# Side-chain recognition between a minibinder and a STAS/SEC14 domain-containing protein

The target was a bacterial STAS/SEC14 domain-containing protein.

Target sequence: MSKTVILETDYATLWYHPEAKIVHHEFHRFIHGDQFRGVLEKGLEIFKQYGAHKWLSDDRKNSALSKADSEWGLGDWNPRVFASGWKYWAVVMPDKRVGQMNMDWLMRENIKNGLTIKVFEDADEALAWLESVE

Starting binder sequence: SEKEKLLKDLENFSPEVIKGLYKLRMGFGLKNYEKLKDEFLKKNEKNESIQKIHRILMEGPKEGEEELFEELMEKLLERFKEEFGEEEIEEIEQ

Predicted structure:
Amino acid sequence: MSKTVILETDYATLWYHPEAKIVHHEFHRFIHGDQFRGVLEKGLEIFKQYGAHKWLSDDRKNSALSKADSEWGLGDWNPRVFASGWKYWAVVMPDKRVGQMNMDWLMRENIKNGLTIKVFEDADEALAWLESVE
Amino acid sequence: SEKEKLLKDLENFSPEVIKGLYKLRMGFGLKNYEKLKDEFLKKNEKNESIQKIHRILMEGPKEGEEELFEELMEKLLERFKEEFGEEEIEEIEQ
């Protein structure tokens, strides 16, 4: 029920849900580069600060990441967030086909790292699931 | 405009160039990626549109190129589907 706004910009909002310890972003349009990476870095800070293990990505309004951003995420950000204890990833898929294709690849790579991933139609269902897991 | 030129050039790329761009952009985890990239860029080194489109799709847009990036991605997928079909898309994504 309660949530804290960590970052609110025209391109993204980042929340923290303290009861279930969920880091939750919503991208409001296509995002890339420092803006994209900055949201993920801030969320990782929150993971470390509160010992969170659950992440909700609401990517409906985003598109495909650049190849460089995707590789940064998998090669640089992922090792750090997994070391922090990331376990559950709820995903609301991009509306655009190219975004869906990129997200599918990212999900396949993260399953290899032991992440439990589920896809949802909206953020409320995703939150409910994340609240239901350990 | 430069955006209109690049989009028009992408529309007119040969099937081979389209397949190369698509494989490099969408073929995550390709076993011989670096070799394929070097061969693609060398083969097309004199085509400024191919070089710039490749840079934008792989490195991401610079400030002001965001709409162009999205349109290039969508057009590339569209052209690949037209040339090779939906089933080939799924094979490359594997």

All structures and binding outcomes described here are computed predictions, with no affinity measurements behind them.

## Round 1: E70R

In the starting design, which served as the first reference, E70 of binder helix 5 lay against target F30 and S63 and formed a salt bridge with target K96. It was mutated to arginine.

The variant was a poorer predicted binder and was set aside. It could not be placed reliably on the target, so its contacts were unknown. The mutation both reversed a charge and introduced a bulky guanidinium group, which may have been hard to fit into this site.

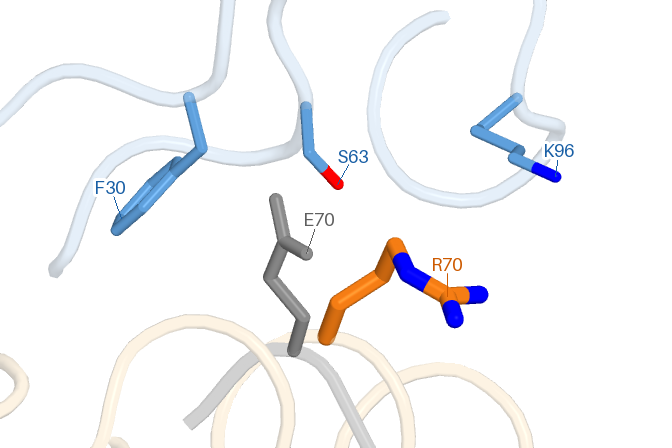
E70R beside target F30, S63 and K96, with the old side chain in gray, the new one in orange and target residues in blue. Each close-up shows one of several predicted models, with close polar atoms joined by dashes; the text goes by what most predictions agree on, which may be fewer bonds.

## Round 2: E66K

Lysine replaced binder E66, a helix 5 residue that touched target F30 and H32 and hydrogen-bonded to the histidine.

Predicted affinity was essentially unchanged, and the reference was kept. K66 still touched both rings but lost the hydrogen bond, while binder R25 gained one to target N102. Covering the rings may have mattered more than bonding to H32, and the methylene groups of lysine could provide that cover.

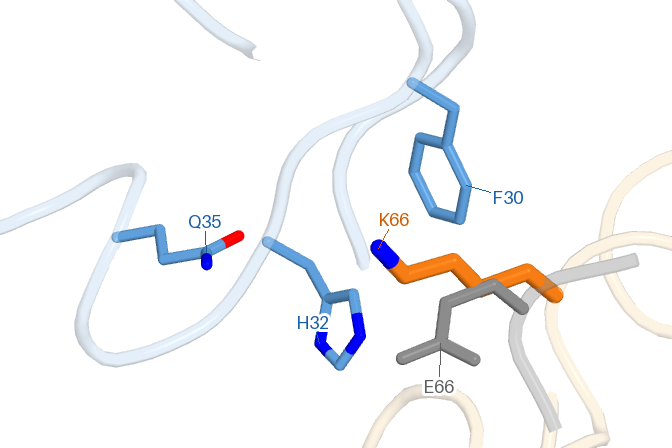
E66K with target F30, H32 and Q35.

## Round 3: F69N

Binder F69, also on helix 5, rested against target F30 and S66. It was changed to the smaller, polar asparagine.

The mutation was predicted to destabilize the complex and was not retained. No dependable binding geometry emerged. A likely cause was the loss of the broad nonpolar surface that phenylalanine had offered to target F30.

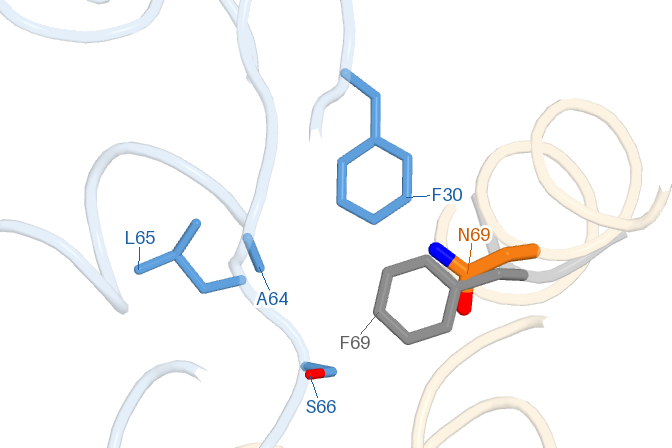
F69N with target F30, A64, L65 and S66.

## Round 4: F69K

The same binder phenylalanine, with its contacts to target F30 and S66, was next replaced by lysine, which is long, flexible and positively charged.

Predicted affinity fell sharply, and F69 stayed. The bound arrangement was again uncertain. Beyond removing the ring, the mutation probably put a charge where binding would strip away its surrounding water.

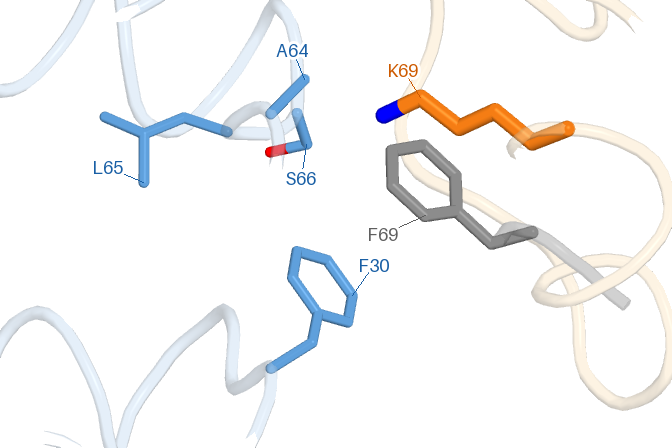
F69K beside target F30, A64, L65 and S66.

## Round 5: E93M

Near the end of binder helix 6, E93 leaned on target M101 while its backbone hydrogen-bonded to target R108. Methionine was put in its place.

This variant was expected to be a stronger binder and became the reference. M93 kept both interactions, although binder F28 lost its contact with target K67. The gain plausibly came from a better chemical match within an existing contact, since a nonpolar thioether suits a neighboring methionine better than a carboxylate does.

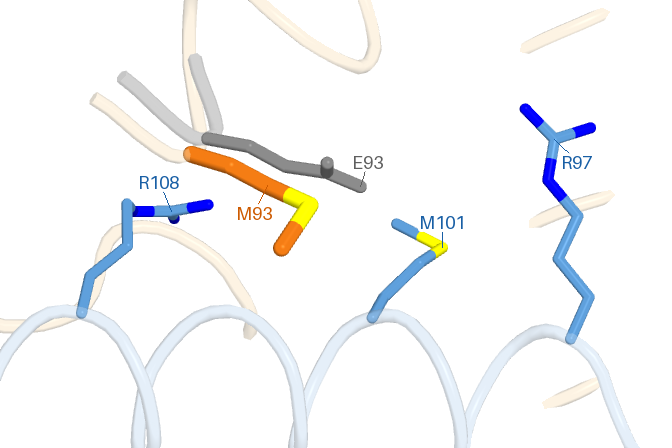
E93M with target R97, M101 and R108.

## Round 6: E74L

On the reference now carrying M93, leucine replaced E74, a helix 5 residue that only grazed target K96.

Predicted binding held level, and the mutation was not carried forward. L74 reached target R97 and V98, but among other rearrangements binder L77 lost target R97, and binder M26 lost target M101. The new packing may simply have been offset by such losses.

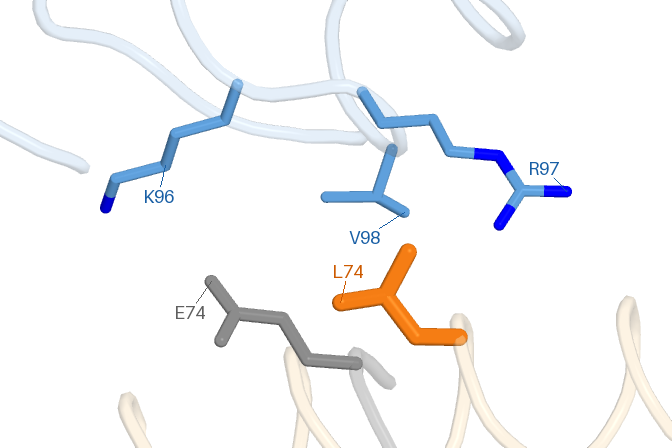
E74L with target K96, R97 and V98.

## Round 7: F69E

Glutamate was tried at binder position 69, bringing a negative charge to the site where phenylalanine met target F30 and S66.

The result was a far poorer predicted binder, which was discarded. Its position on the target could not be established. Both charges had now fared worse than neutral asparagine, suggesting that this site penalized burial of a charge of either sign.

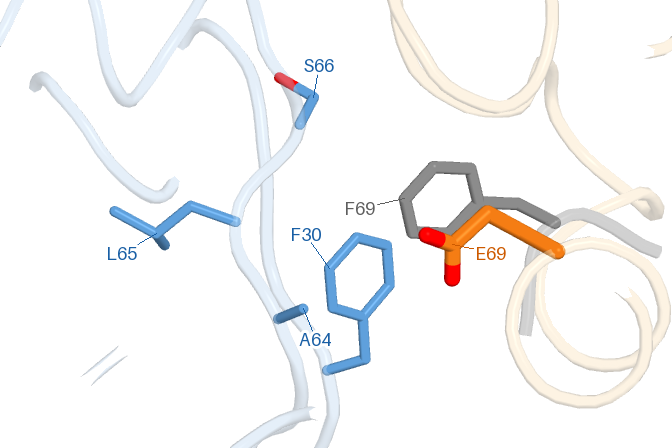
F69E near target F30, A64, L65 and S66.

## Round 8: E70K

Binder E70, the neighbor of target F30 and S63 and the salt-bridge partner of target K96, was mutated to lysine.

The complex was predicted to be about as stable as the reference, which stood. K70 maintained the contacts with F30 and S63 without the salt bridge, and new contacts elsewhere included binder F69 against target A64. The bridge thus appeared dispensable, and the earlier trouble with arginine more likely reflected its shape than its charge.

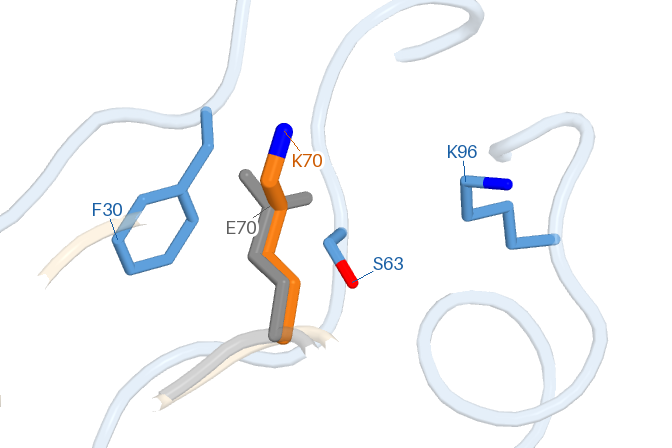
E70K with target F30, S63 and K96.

## Round 9: P61N

Binder P61 sat in the loop between helices 4 and 5, nestled against target F30 and H32. Asparagine was substituted for it.

The mutation was predicted to diminish binding greatly, so proline was retained. N61 still touched F30 and made a backbone hydrogen bond to H32, but the binder shifted on the target and its E66 lost hold of H32. Proline probably supplied both a nonpolar face for the two rings and a rigid backbone that positioned the following helix.

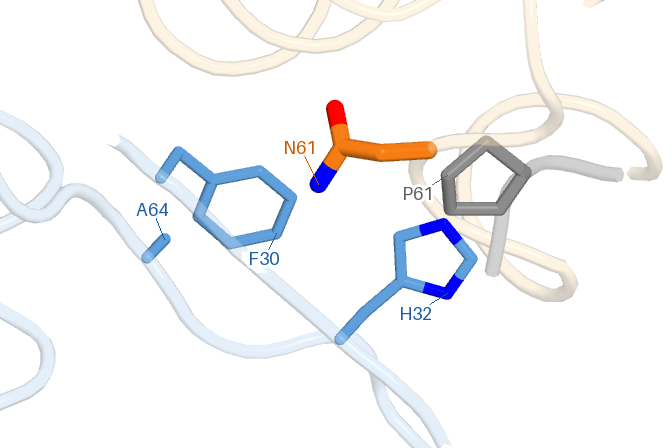
P61N with target F30, H32 and A64.

## Round 10: F69L

Leucine, nonpolar but not aromatic, took the place of binder F69 against target F30 and S66.

Predicted affinity fell, leaving the reference as it was. L69 kept both contacts, yet binder P61 and E66 no longer touched F30, and the hydrogen bond from E66 to target H32 disappeared. Hydrogen bonds gained elsewhere evidently did not compensate. The full phenyl ring seemed to organize the cluster around F30 in a way that hydrophobicity alone could not.

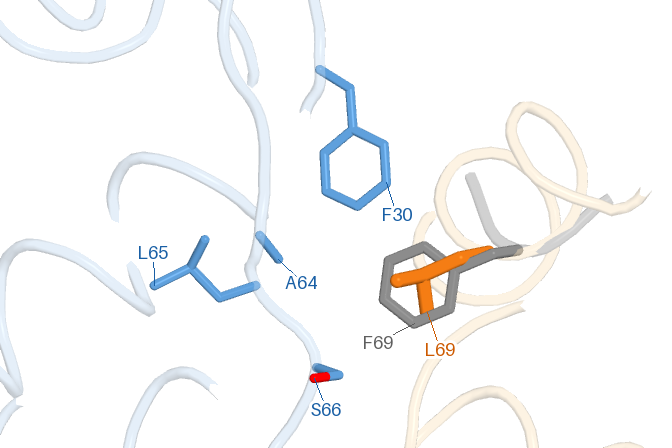
F69L alongside target F30, A64, L65 and S66.

## Round 11: F28K

In the reference, F28 lay in the loop after binder helix 2 and contacted target N102 and W105. It was mutated to lysine.

The variant was expected to be a much weaker binder and was dropped. K28 found no lasting partner, and binder M26 lost target M101, though its backbone gained a hydrogen bond to W105. A positive charge may have been unwelcome near target K67, but the contacts did not establish this.

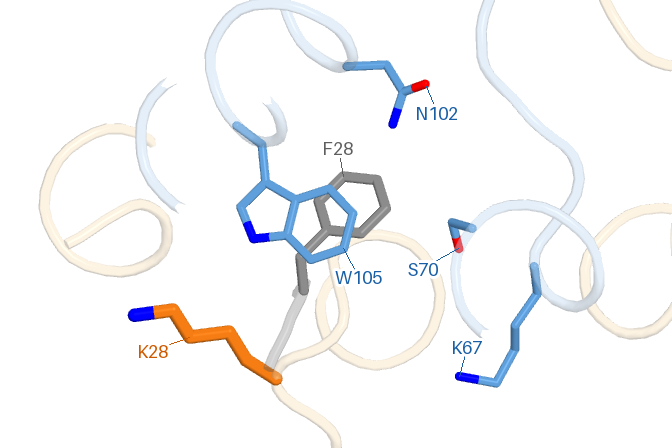
F28K with target K67, S70, N102 and W105.

## Round 12: F28D

The short, acidic aspartate was then substituted for binder F28, again removing the ring that met target N102 and W105.

There was no appreciable change in predicted affinity, and F28 remained. D28 touched W105 and hydrogen-bonded to it, while binder L57 and M58 gained backbone hydrogen bonds with target K67. These gains may have balanced the loss of the ring and the nearness of another negative charge, target E109.

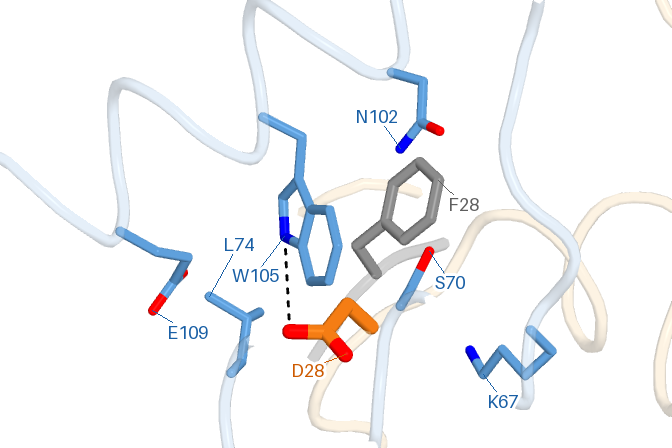
F28D with target K67, S70, L74, N102, W105 and E109.

## Round 13: E66R

Arginine replaced binder E66, which covered target F30 and H32 and hydrogen-bonded to the latter.

This mutation was predicted to destabilize the complex and was rejected. R66 kept F30, lost H32 altogether and brought its positive charge close to target R29. Because lysine had been tolerated, the likely problem was where arginine placed its charge, together with the lost packing against H32.

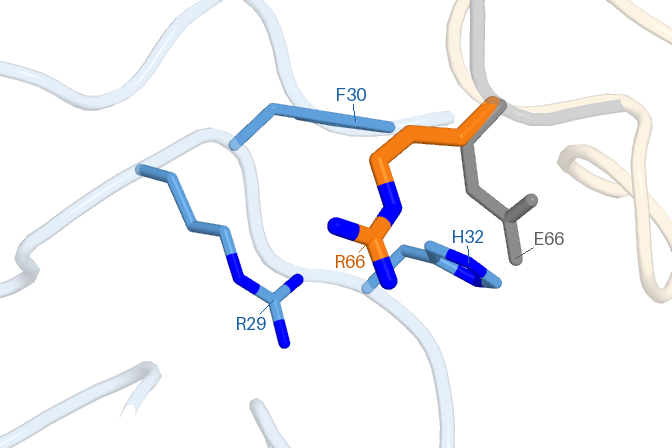
E66R with target R29, F30 and H32.

## Round 14: M73W

Binder M73 projected from helix 5 onto target V98. It was enlarged to tryptophan.

The variant was a poorer predicted binder, and methionine was kept. W73 still met V98, but binder L77, a helical turn away, no longer did. The rigid indole probably crowded a surface that the flexible methionine had been able to share.

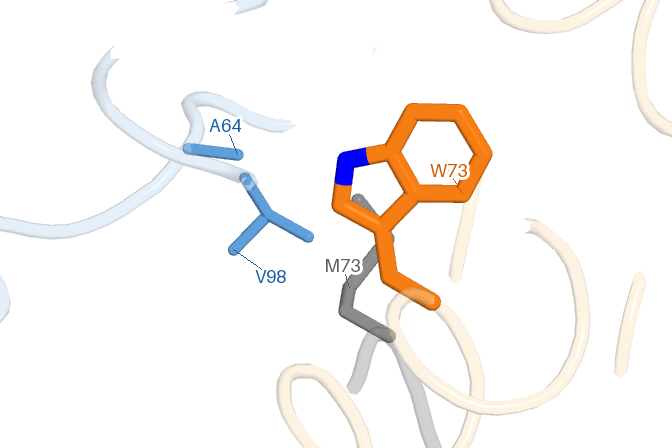
M73W with target A64 and V98.

## Round 15: I89Y

Tyrosine was introduced in place of I89, a residue of binder helix 6 that touched target M101.

Predicted affinity declined, and the reference stood. Y89 preserved the contact with M101, but target R97 lost both its packing against binder L77 and its salt bridge with binder E86. The larger ring may have disturbed the fit of helices 5 and 6 around that arginine.

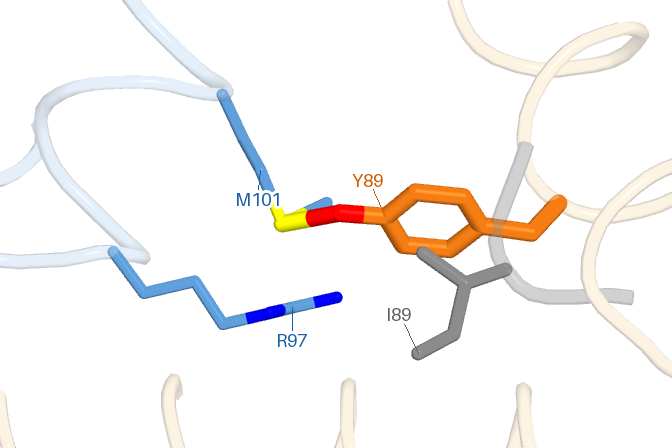
I89Y with target R97 and M101.

## Round 16: F28T

Binder F28, the loop residue lying against target N102 and W105, was changed to the small, neutral threonine.

The variant was expected to bind about as well as the reference and was not adopted. T28 merely brushed target K67 and W105, while the backbones of binder G27, L57 and M58 gained hydrogen bonds to K67. An aromatic ring therefore seemed unnecessary here, perhaps because backbone interactions could make up for it.

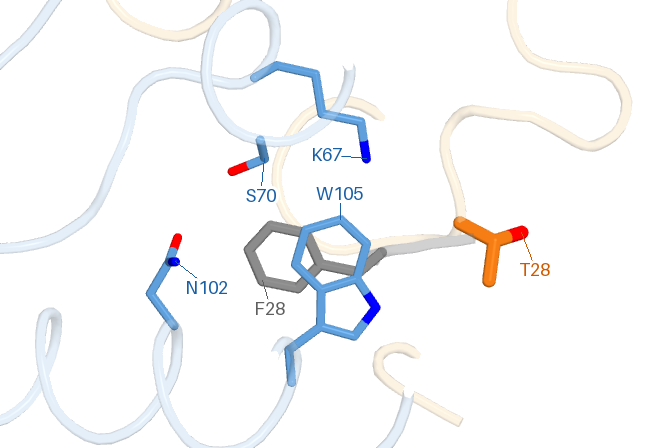
F28T with target K67, S70, N102 and W105.

## Round 17: K8E

K8, on binder helix 1, had no persistent contact with the target. Mutation to glutamate reversed its charge.

The predicted effect on binding was neutral, and lysine stayed. E8 was likewise out of contact, presumably too far from the interface for its charge to matter.

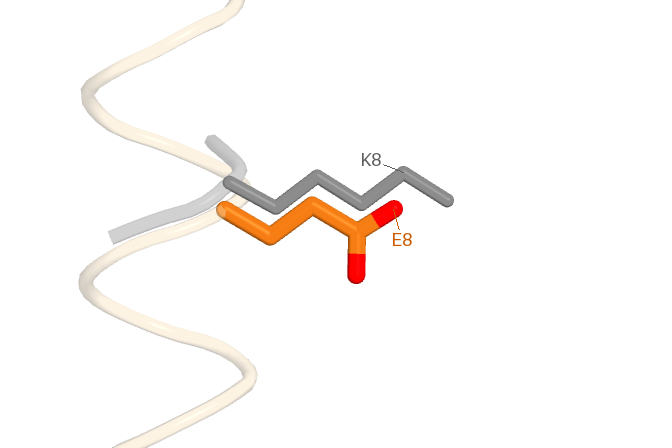
K8E, with no target residue near enough to be drawn.

## Round 18: R25K

R25 of binder helix 2 hydrogen-bonded to the backbone of target L65. It was replaced by lysine, which carries the same charge on a smaller end group.

The mutation was predicted to boost binding, and it joined M93 in the reference. K25 kept the hydrogen bond and also settled against target S66 and K67. In addition, K67 gained backbone hydrogen bonds with binder G27 and L57 and a contact with binder Y33. The slimmer side chain may have let the binder fit more closely around this target loop.

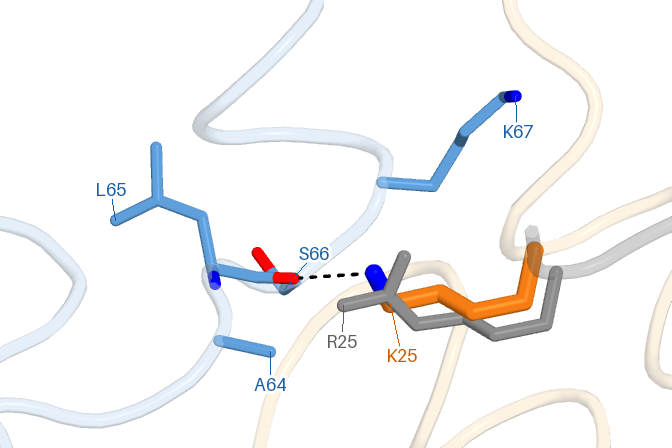
R25K with target A64, L65, S66 and K67.

## Round 19: Y22F

Binder Y22, also on helix 2, held its ring against target M101. Mutation to phenylalanine removed only the hydroxyl group.

Predicted affinity rose, and the variant became the reference. F22 touched M101 just as tyrosine had, so the contacts did not explain the gain. One possibility was that the hydroxyl had been costly to remove from water beside a nonpolar partner.

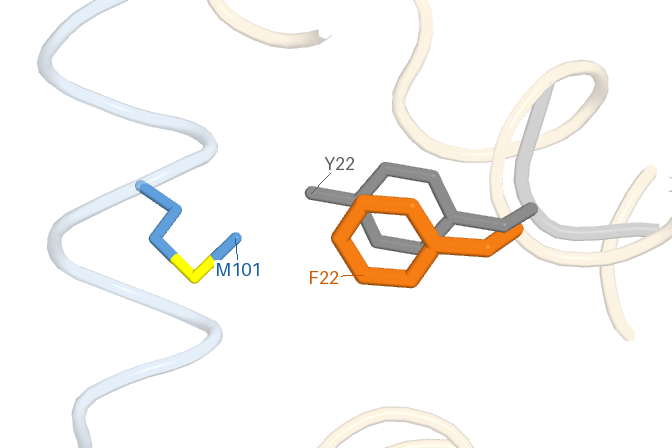
Y22F with target M101.

## The resulting design

The best design of the series combined E93M, R25K and Y22F. It was a far better predicted binder than the starting design, and its interface was modelled with confidence.

Final binder sequence: SEKEKLLKDLENFSPEVIKGLFKLKMGFGLKNYEKLKDEFLKKNEKNESIQKIHRILMEGPKEGEEELFEELMEKLLERFKEEFGEEEIEEIMQ

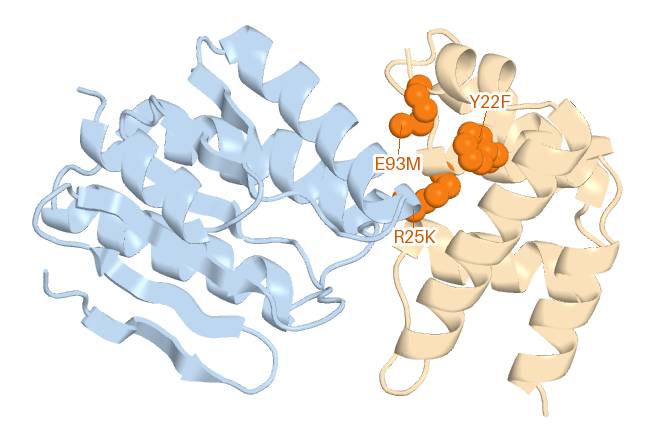
The whole final complex, with the target in pale blue, the binder in pale orange and the side chains that differ from the start as orange spheres.

## What the target asks of a binder

Around target F30 and H32, the predictions favored a close-fitting cluster built on binder P61 and F69. Every replacement tried at these positions lowered predicted affinity, most severely asparagine at 61 and a charge at 69. The neighboring positions 66 and 70 accepted glutamate or lysine but not arginine, suggesting that side-chain fit counted for more there than a particular hydrogen bond or salt bridge.

Along the target helix bearing V98 and M101, the predictions favored nonpolar side chains: phenylalanine at binder position 22 and methionine at 93. Binder M26, M73 and L77 also lined this surface, and binder E86 paired with target R97. Extra bulk was disfavored, whether tryptophan at 73 or tyrosine at 89.

At the target segment from L65 to A68, modelled recognition relied largely on hydrogen bonds involving the backbone of binder L24, G27, L57 and M58. Lysine was preferred to arginine at binder position 25, where it bonded to the backbone of target L65. Binder position 28, facing target W105, tolerated phenylalanine, aspartate or threonine, and lysine was the residue to avoid. Overall, the predictions favored preserving the cluster around target F30, fitting closely around target K67, and meeting target M101 with nonpolar side chains that did not crowd their neighbors.